The target was HTH-type transcriptional repressor of iron proteins A, from Gammaproteobacteria.

Target sequence: MPGADRPTADFPVQQTYLPTSQDKFLGPVLQALERCPADNTSLAVWASKVYTTERTLSRRCQQELGMSFSEWRQRLRFLHALSLLEQGKTVQDVALDVGYSSLPRLL

Starting nanobody, numbered sequentially rather than by antibody convention: QVQLQESGGGLVQPGGSLRLSCAASGFTISSAPMYWVRQAPEKGLEWVSTIFGSDGVTYYKDSVKGRFTVSRDNAKNTLYLQMNSLKPEDAAQYYCATPDDGSDGEFYRGQGTQVTVSS

This is the structural model for those sequences.
């Protein structure tokens, strides 16, 4: 059985599990996050690192990915977490590994 | 601020169905990923299902795939979990949850709703 292919098996997609971009500003940011999903660097700081503005980078996220930077990073973290959960790790350990600080808190 | 309130749990026989609801306030559920997680007695927290905000793409734990369906009604700001073909191993306290990406990586959940499966 395939291990991590559930979303793509159910839908016709232009993208697989997570949209990507070769945009000269956004591409390096996405690549860095794919290597380190736990990176909590803000979009404003990323924009500075790639020599643009937060507004421009945010617009590129919407244009190229169809979602906000925050939603994209959360989806990346979820897909990484899914792989770790399949290895038998606890929800708490997985949450910490992908950049979250704690288990869900009661509201 | 953010509030999540689960409801719709109850006692059902094996093979029965329940629909859980999660009423959200303080944020728009279509703008954030929403999770269902559960906890049975003497067990850790277990992930069940996820629905993403912008495109509504869904994911399920293998053991519930084909039996459970996560959905939402954006006009009511409410998340649902339709549970069919329930098994004794599905008995648990069910929580909806959402992450906070902005500050310290917190996840928030409600107080939960109990699902009991017995003959």
């Amino acid at each position: 059985m395939p291990g991590a292919d559930r979303p793509t098996a159910d839908f016709p997609v232009q993208q697989t599990y997570l949209p990507t971009s070769q945009d000269k500003f956004l591409g390096p940011v996405l690549q860095a996050l794919e290597r380190c999903p736990a990176d909590n660097t803000s979009l404003a700081v990323w924009a500075s690192k790639v020599y643009t503005t937060e507004r421009t980078l945010s617009r590129r996220c919407q244009q190229e990915l169809g979602m906000s930077f925050s939603e994209w990073r959360q989806r990346l973290r979820f897909l990484h977490a899914l792989s770790l959960l399949e290895q038998g790790k606890t929800v708490q350990d997985v949450a910490l590994d992908v950049g979250y600080s704690s288990l869900p808190r009661l509201l | 601020q953010v509030q999540l309130q689960e409801s719709g749990g109850g006692l059902v026989q094996p093979g029965g169905s329940l629909r859980l609801s999660c009423a959200a306030s303080g944020f728009t559920i279509s703008s954030a990923p929403m999770y269902w997680v559960r906890q049975a007695p003497e067990k850790g927290l277990e992930w069940v299902s996820t629905i993403f905000g912008s495109d509504g793409v869904t994911y399920y734990k293998d053991s519930v795939k084909g039996r459970f369906t996560v959905s939402r009604d954006n006009a009511k700001n409410t998340l649902y979990l339709q549970m069919n073909s329930l098994k004794p191993e599905d008995a648990a306290q069910y929580y909806c949850a959402t992450p906070d990406d902005g500050s310290d990586g917190e996840f928030y959940r409600g107080q939960g709703t109990q699902v009991t499966v017995s003959s």

Every structure and binding outcome here was computed, and nothing was measured.

The first design put isoleucine in place of the binder's Pro33, which lay against target Gln74, and alanine in place of Gly105, backbone-bonded to target Ser101. It scored above the start and became the incumbent. Both residues kept those contacts, while Ile33 in CDR1 reached target Phe78 and Ala105 in CDR3 reached target Tyr100. Covering either ring may have helped.

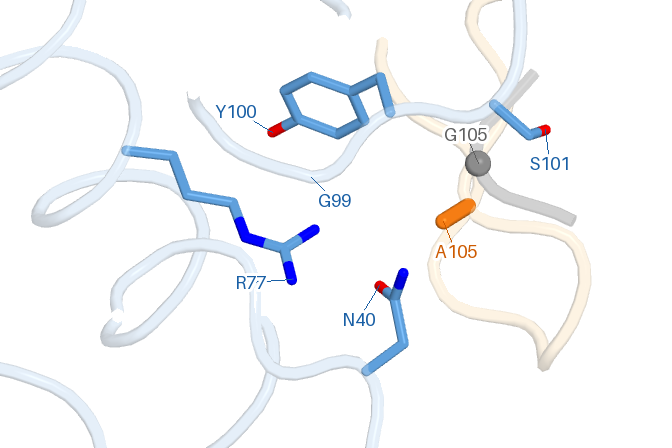
Alanine (new, orange) in place of Gly105 (old, gray), with target residues including Tyr100 and Ser101 in blue. Here and below, any dashes link polar atoms that lie close in one sampled model; the text goes by what most predictions agree on, which may be fewer bonds.

Next came tyrosine in place of Ile33, which touched target Gln74 and Phe78, and methionine in place of CDR2's Val57, which touched target Tyr17. Predicted binding was weaker. Tyr33 engaged target Glu71, Gln74 and Arg75 but left Phe78, and Met57 found no lasting partner. Either loss of nonpolar packing could have been responsible.

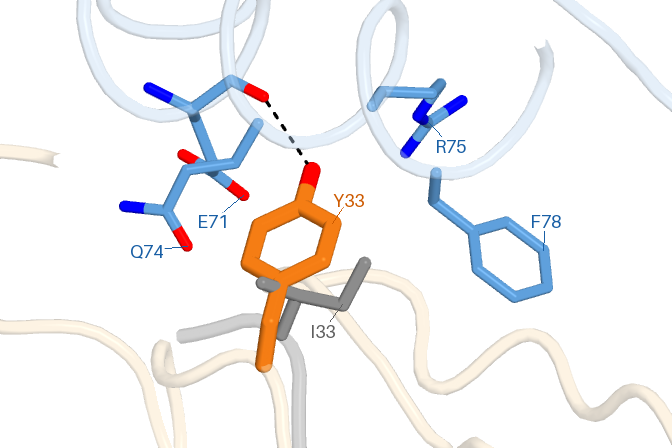
Tyrosine in place of Ile33, with target Glu71, Gln74, Arg75 and Phe78.

Asparagine in place of Ala32 changed a CDR1 residue with no consistent contact. The edit was predicted to stabilize the complex and was kept. The new amide hydrogen-bonded to target Gln74, and the backbones of Ile33 and Gly53 bonded to target Gln74 and Glu71, respectively, suggesting better-seated loops.

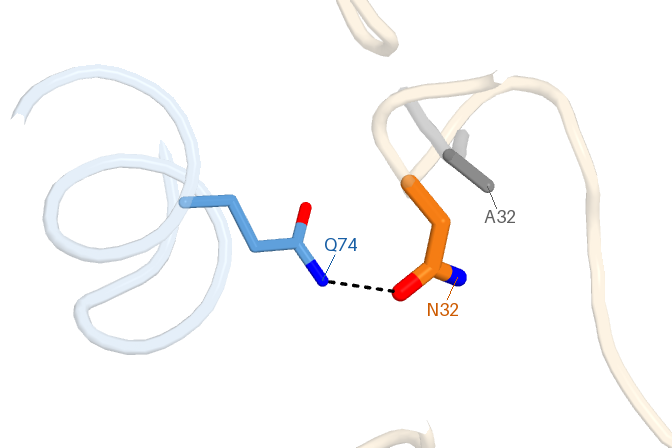
Asparagine in place of Ala32, with target Gln74.

Glutamate in place of Asn32, that partner of target Gln74, accompanied tyrosine in place of CDR3's Phe107, which rested on target Tyr100 and Pro104. The design scored below the incumbent. Glu32 kept the hydrogen bond and Tyr107 gained contacts, but the backbone bonds from Ile33 and Gly53 disappeared, perhaps outweighing those gains.

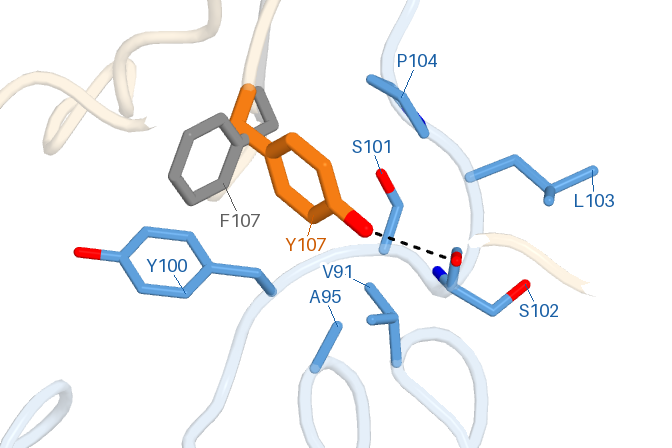
Tyrosine in place of Phe107, with target Ala95, Tyr100, Ser102, Leu103 and Pro104.

Another design combined leucine in place of Ile33, which met target Gln74 and Phe78, with proline in place of Asp104, then unengaged in CDR3. Predicted binding was stronger, and both edits were carried forward. Leu33 additionally reached target Arg75, while the binder's Pro104 nestled against target Asn40 and Arg73, its backbone bonding to Arg77. Binder Asp101 gained a backbone bond to target Ser70, although Asn32 lost its hydrogen bond. Broader packing or a stiffer CDR3 could explain the gain.

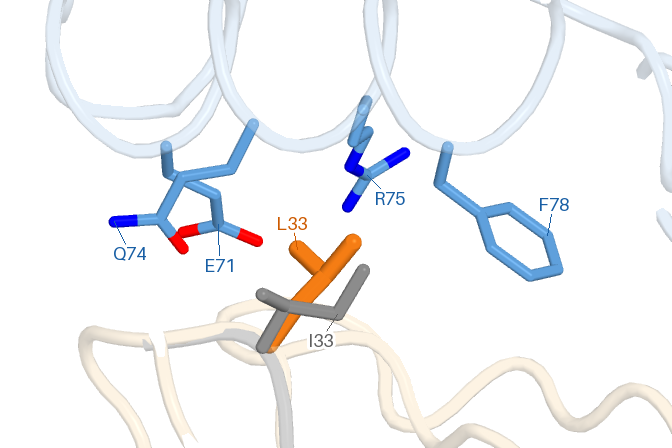
Leucine in place of Ile33, with target Gln74, Arg75 and Phe78.

Tryptophan in place of CDR2's Phe52, which leaned on target Arg75 and Phe78, was paired with leucine in place of the binder's Pro104, which contacted target Asn40, Arg73 and Arg77. Together they were predicted to destabilize the complex. Trp52 added target Leu79, whereas Leu104 traded the proline's contacts for a backbone bond to target Ser101, the likelier cost.

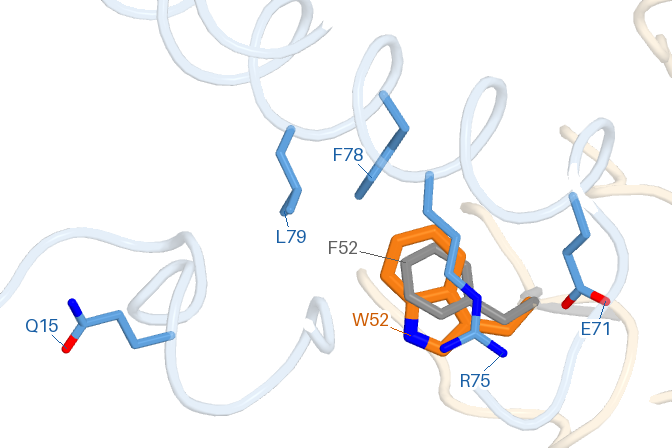
Tryptophan in place of Phe52, with target Arg75, Phe78 and Leu79.

Tyrosine in place of Phe107, the ring against target Tyr100 and Pro104, was then tried alone. It scored below the incumbent. The ring's contacts persisted, but the binder's Pro104 left target Asn40 and Arg73. The hydroxyl found no partner and may have been awkward in this largely nonpolar site.

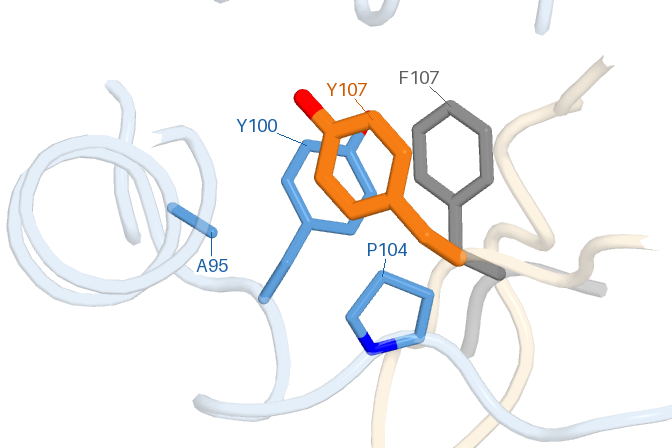
Tyrosine in place of Phe107, with target Ala95, Tyr100 and Pro104.

In CDR1, glycine went in place of Ser31, which grazed target Glu71, and aspartate in place of Leu33, which spanned target Gln74, Arg75 and Phe78. Predicted binding weakened. Gly31 remained peripheral, while Asp33 gave up the leucine's packing and brought negative charge near target Glu71. Repulsion may explain why Gly53 and Ser54 lost their backbone bonds to that glutamate.

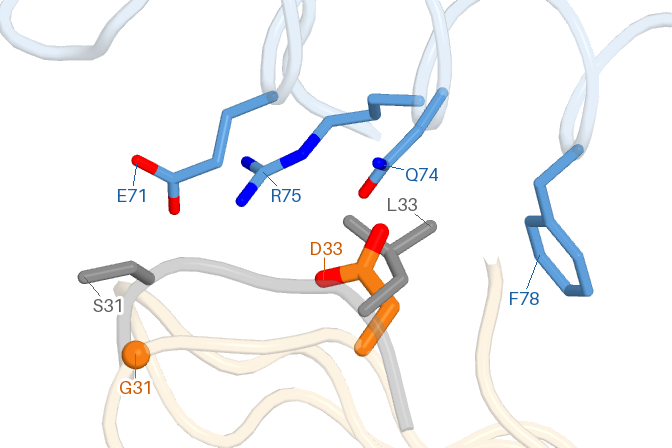
Aspartate in place of Leu33 and glycine in place of Ser31, with target Glu71, Gln74, Arg75 and Phe78.

Tyrosine in place of Phe52 altered the ring lying on target Arg75 and Phe78. The design scored about level with the incumbent, which stayed. Tyr52 kept the same partners, so the hydroxyl appeared tolerated but unproductive.

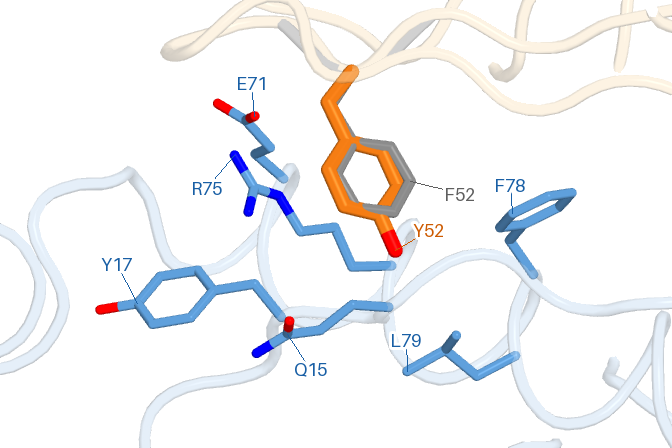
Tyrosine in place of Phe52, with target Arg75 and Phe78.

Glycine in place of Leu33, which covered target Gln74, Arg75 and Phe78, came with leucine in place of CDR3's Tyr108, which touched target Leu107. Predicted binding was far weaker. Leu108 preserved its contact, but Gly33 retained only the backbone bond to target Gln74. Losing the side chain at 33 probably mattered most, though the edits were not separated.

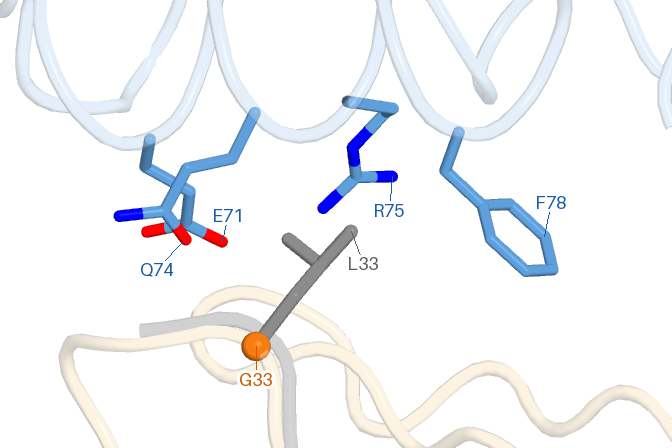
Glycine in place of Leu33, with target Gln74, Arg75 and Phe78.

Arginine in place of Ser30, a CDR1 residue without a regular partner, left predicted binding essentially unchanged and was not kept. Arg30 only brushed target Glu71, apparently too peripheral to form a salt bridge.

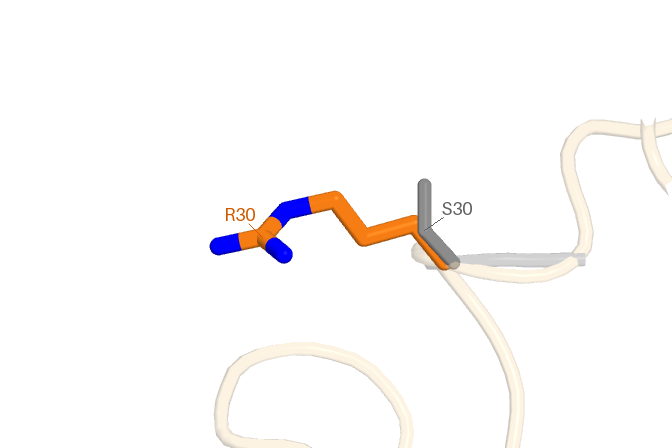
Arginine in place of Ser30, with no target residue near enough to draw.

The next design had tyrosine in place of Ser31, at the fringe of target Glu71, and leucine in place of Tyr35, which pressed against target Phe78. It scored below the incumbent. Tyr31 merely skimmed target Glu71 and Gln74, Leu35 made no stable contact, and Leu33 left target Arg75. The shorter side chain at 35 probably could not reach the target's ring.

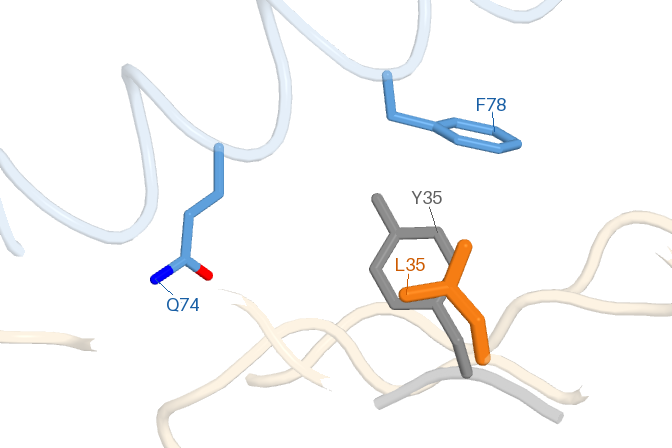
Leucine in place of Tyr35, with target Gln74 and Phe78.

Within CDR3, leucine in place of Pro104, which met target Asn40, Arg73 and Arg77, joined asparagine in place of Tyr108, the neighbour of target Leu107. The pair was predicted to destabilize the complex. Leu104 scarcely reached target Ser101 and Asn108 disengaged, so lost packing at either position could have contributed.

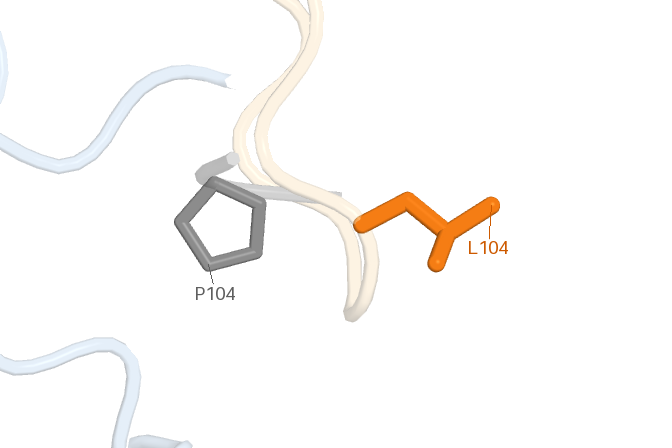
Leucine in place of Pro104, with the old binder overlaid on the new pose and no target residue near enough to draw.

Glutamate in place of the binder's Pro104, beside target Asn40, Arg73 and Arg77, was combined with aspartate in place of Phe107, which lay on target Tyr100 and Pro104. This design scored far below the incumbent. The binder shifted, Glu104 found no partner, and Asp107 lost both the ring's packing and its backbone bond to target Arg105. A carboxylate presumably suited that nonpolar patch poorly, though either edit could have moved the binder.

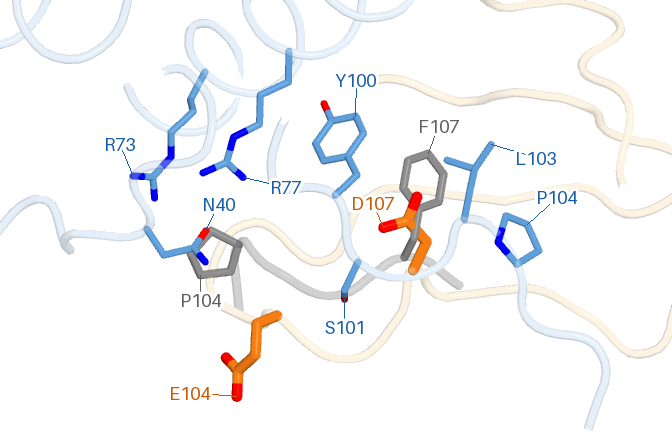
Aspartate in place of Phe107 and glutamate in place of binder Pro104, with target Arg73, Arg77, Tyr100 and Pro104.

With glutamine in place of Phe52, which contacted target Arg75 and Phe78, predicted binding was weaker. Gln52 hydrogen-bonded to the arginine but lost the phenylalanine, and the binder's Pro104 lost its packing. Since tyrosine had been tolerated, an aromatic ring seemed more useful here than an added polar bond.

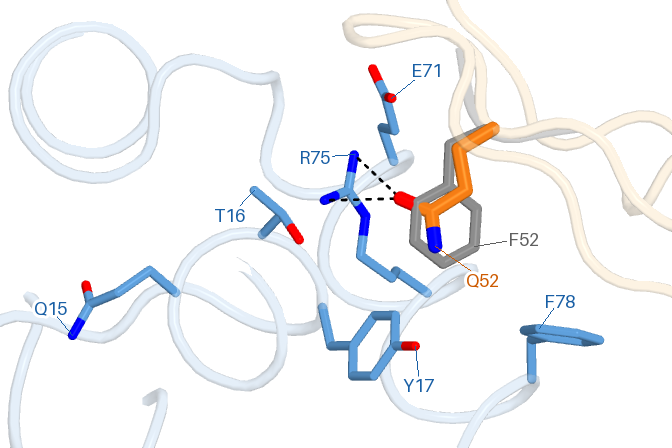
Glutamine in place of Phe52, with target Arg75 and Phe78.

Lysine in place of CDR2's Gly53, whose backbone bonded to target Glu71, was predicted to destabilize the complex. Lys53 lay against the glutamate with neither that bond nor a salt bridge, and Leu33 lost its packing with target Phe78 and its bond to Gln74. The loop may have needed glycine's small size or backbone freedom.

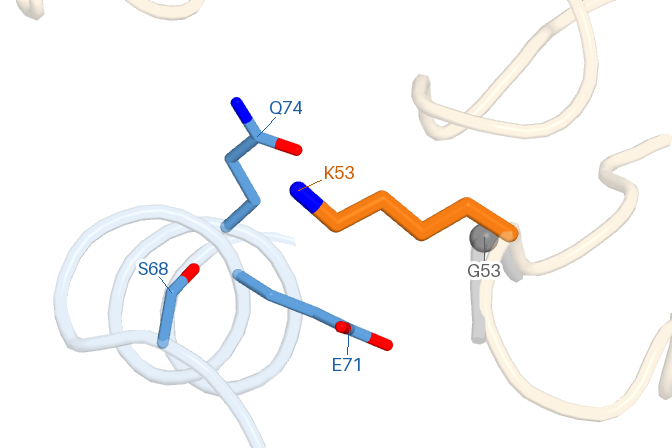
Lysine in place of Gly53, with target Ser68, Glu71 and Gln74.

Serine in place of CDR2's Tyr59, which covered target Phe78 and Leu82, scored below the incumbent. Ser59 still touched the phenylalanine but no longer the leucine, probably leaving hydrophobic surface exposed. The binder's Pro104 also lost its packing, for no evident reason.

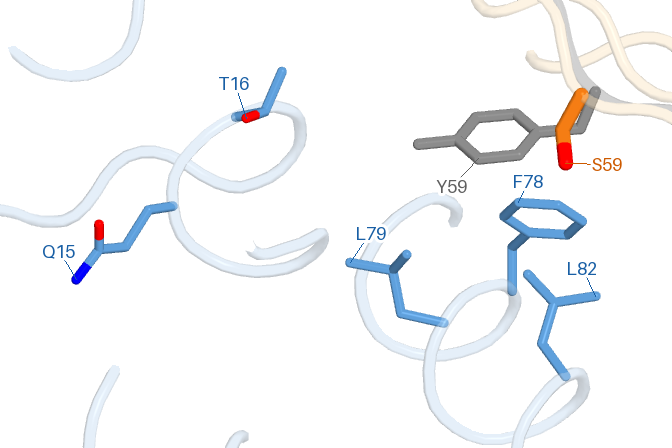
Serine in place of Tyr59, with target Phe78, Leu79 and Leu82.

The best design overall was the fifth, which scored far above the start. It carried asparagine in place of Ala32, leucine in place of Pro33, proline in place of Asp104 and alanine in place of Gly105.

Its sequence: QVQLQESGGGLVQPGGSLRLSCAASGFTISSNLMYWVRQAPEKGLEWVSTIFGSDGVTYYKDSVKGRFTVSRDNAKNTLYLQMNSLKPEDAAQYYCATPDDGSPAEFYRGQGTQVTVSS

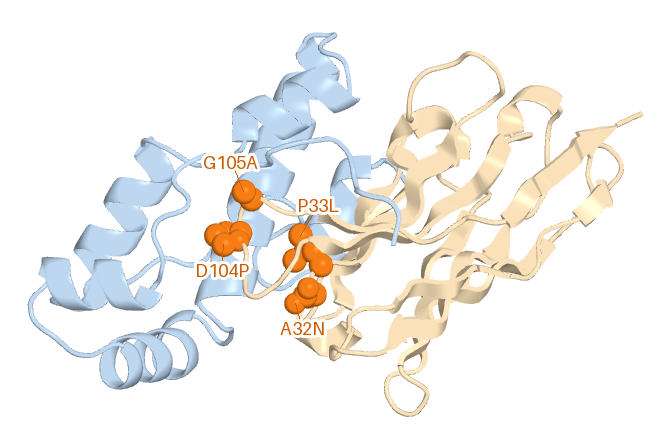
The final complex, with the target pale blue, the binder pale orange and side chains differing from the start as orange spheres.

The predictions favored a binder that surrounded Phe78 on the target's helix with hydrophobic side chains: a branched aliphatic residue at 33, phenylalanine or tyrosine at 52, and tyrosines at 35 and 59, alongside framework Trp47. At the polar rim, they favored glycine at 53 against target Glu71, and asparagine at 32, although its hydrogen bond did not persist. Binder Asp55, never varied, formed a salt bridge with target Arg75.

In CDR3, they favored proline at 104, alanine at 105 and tyrosine at 108, each tested only in paired edits, and phenylalanine at 107 against target Tyr100 and Pro104. Backbone bonds from binder residues 105, 107 and 109 held the target's terminal loop. The predictions argued against acidic residues at 33 or 107, glycine or tyrosine at 33, a hydroxyl on the ring at 107, bulk at 53, and trading interface aromatics for smaller side chains.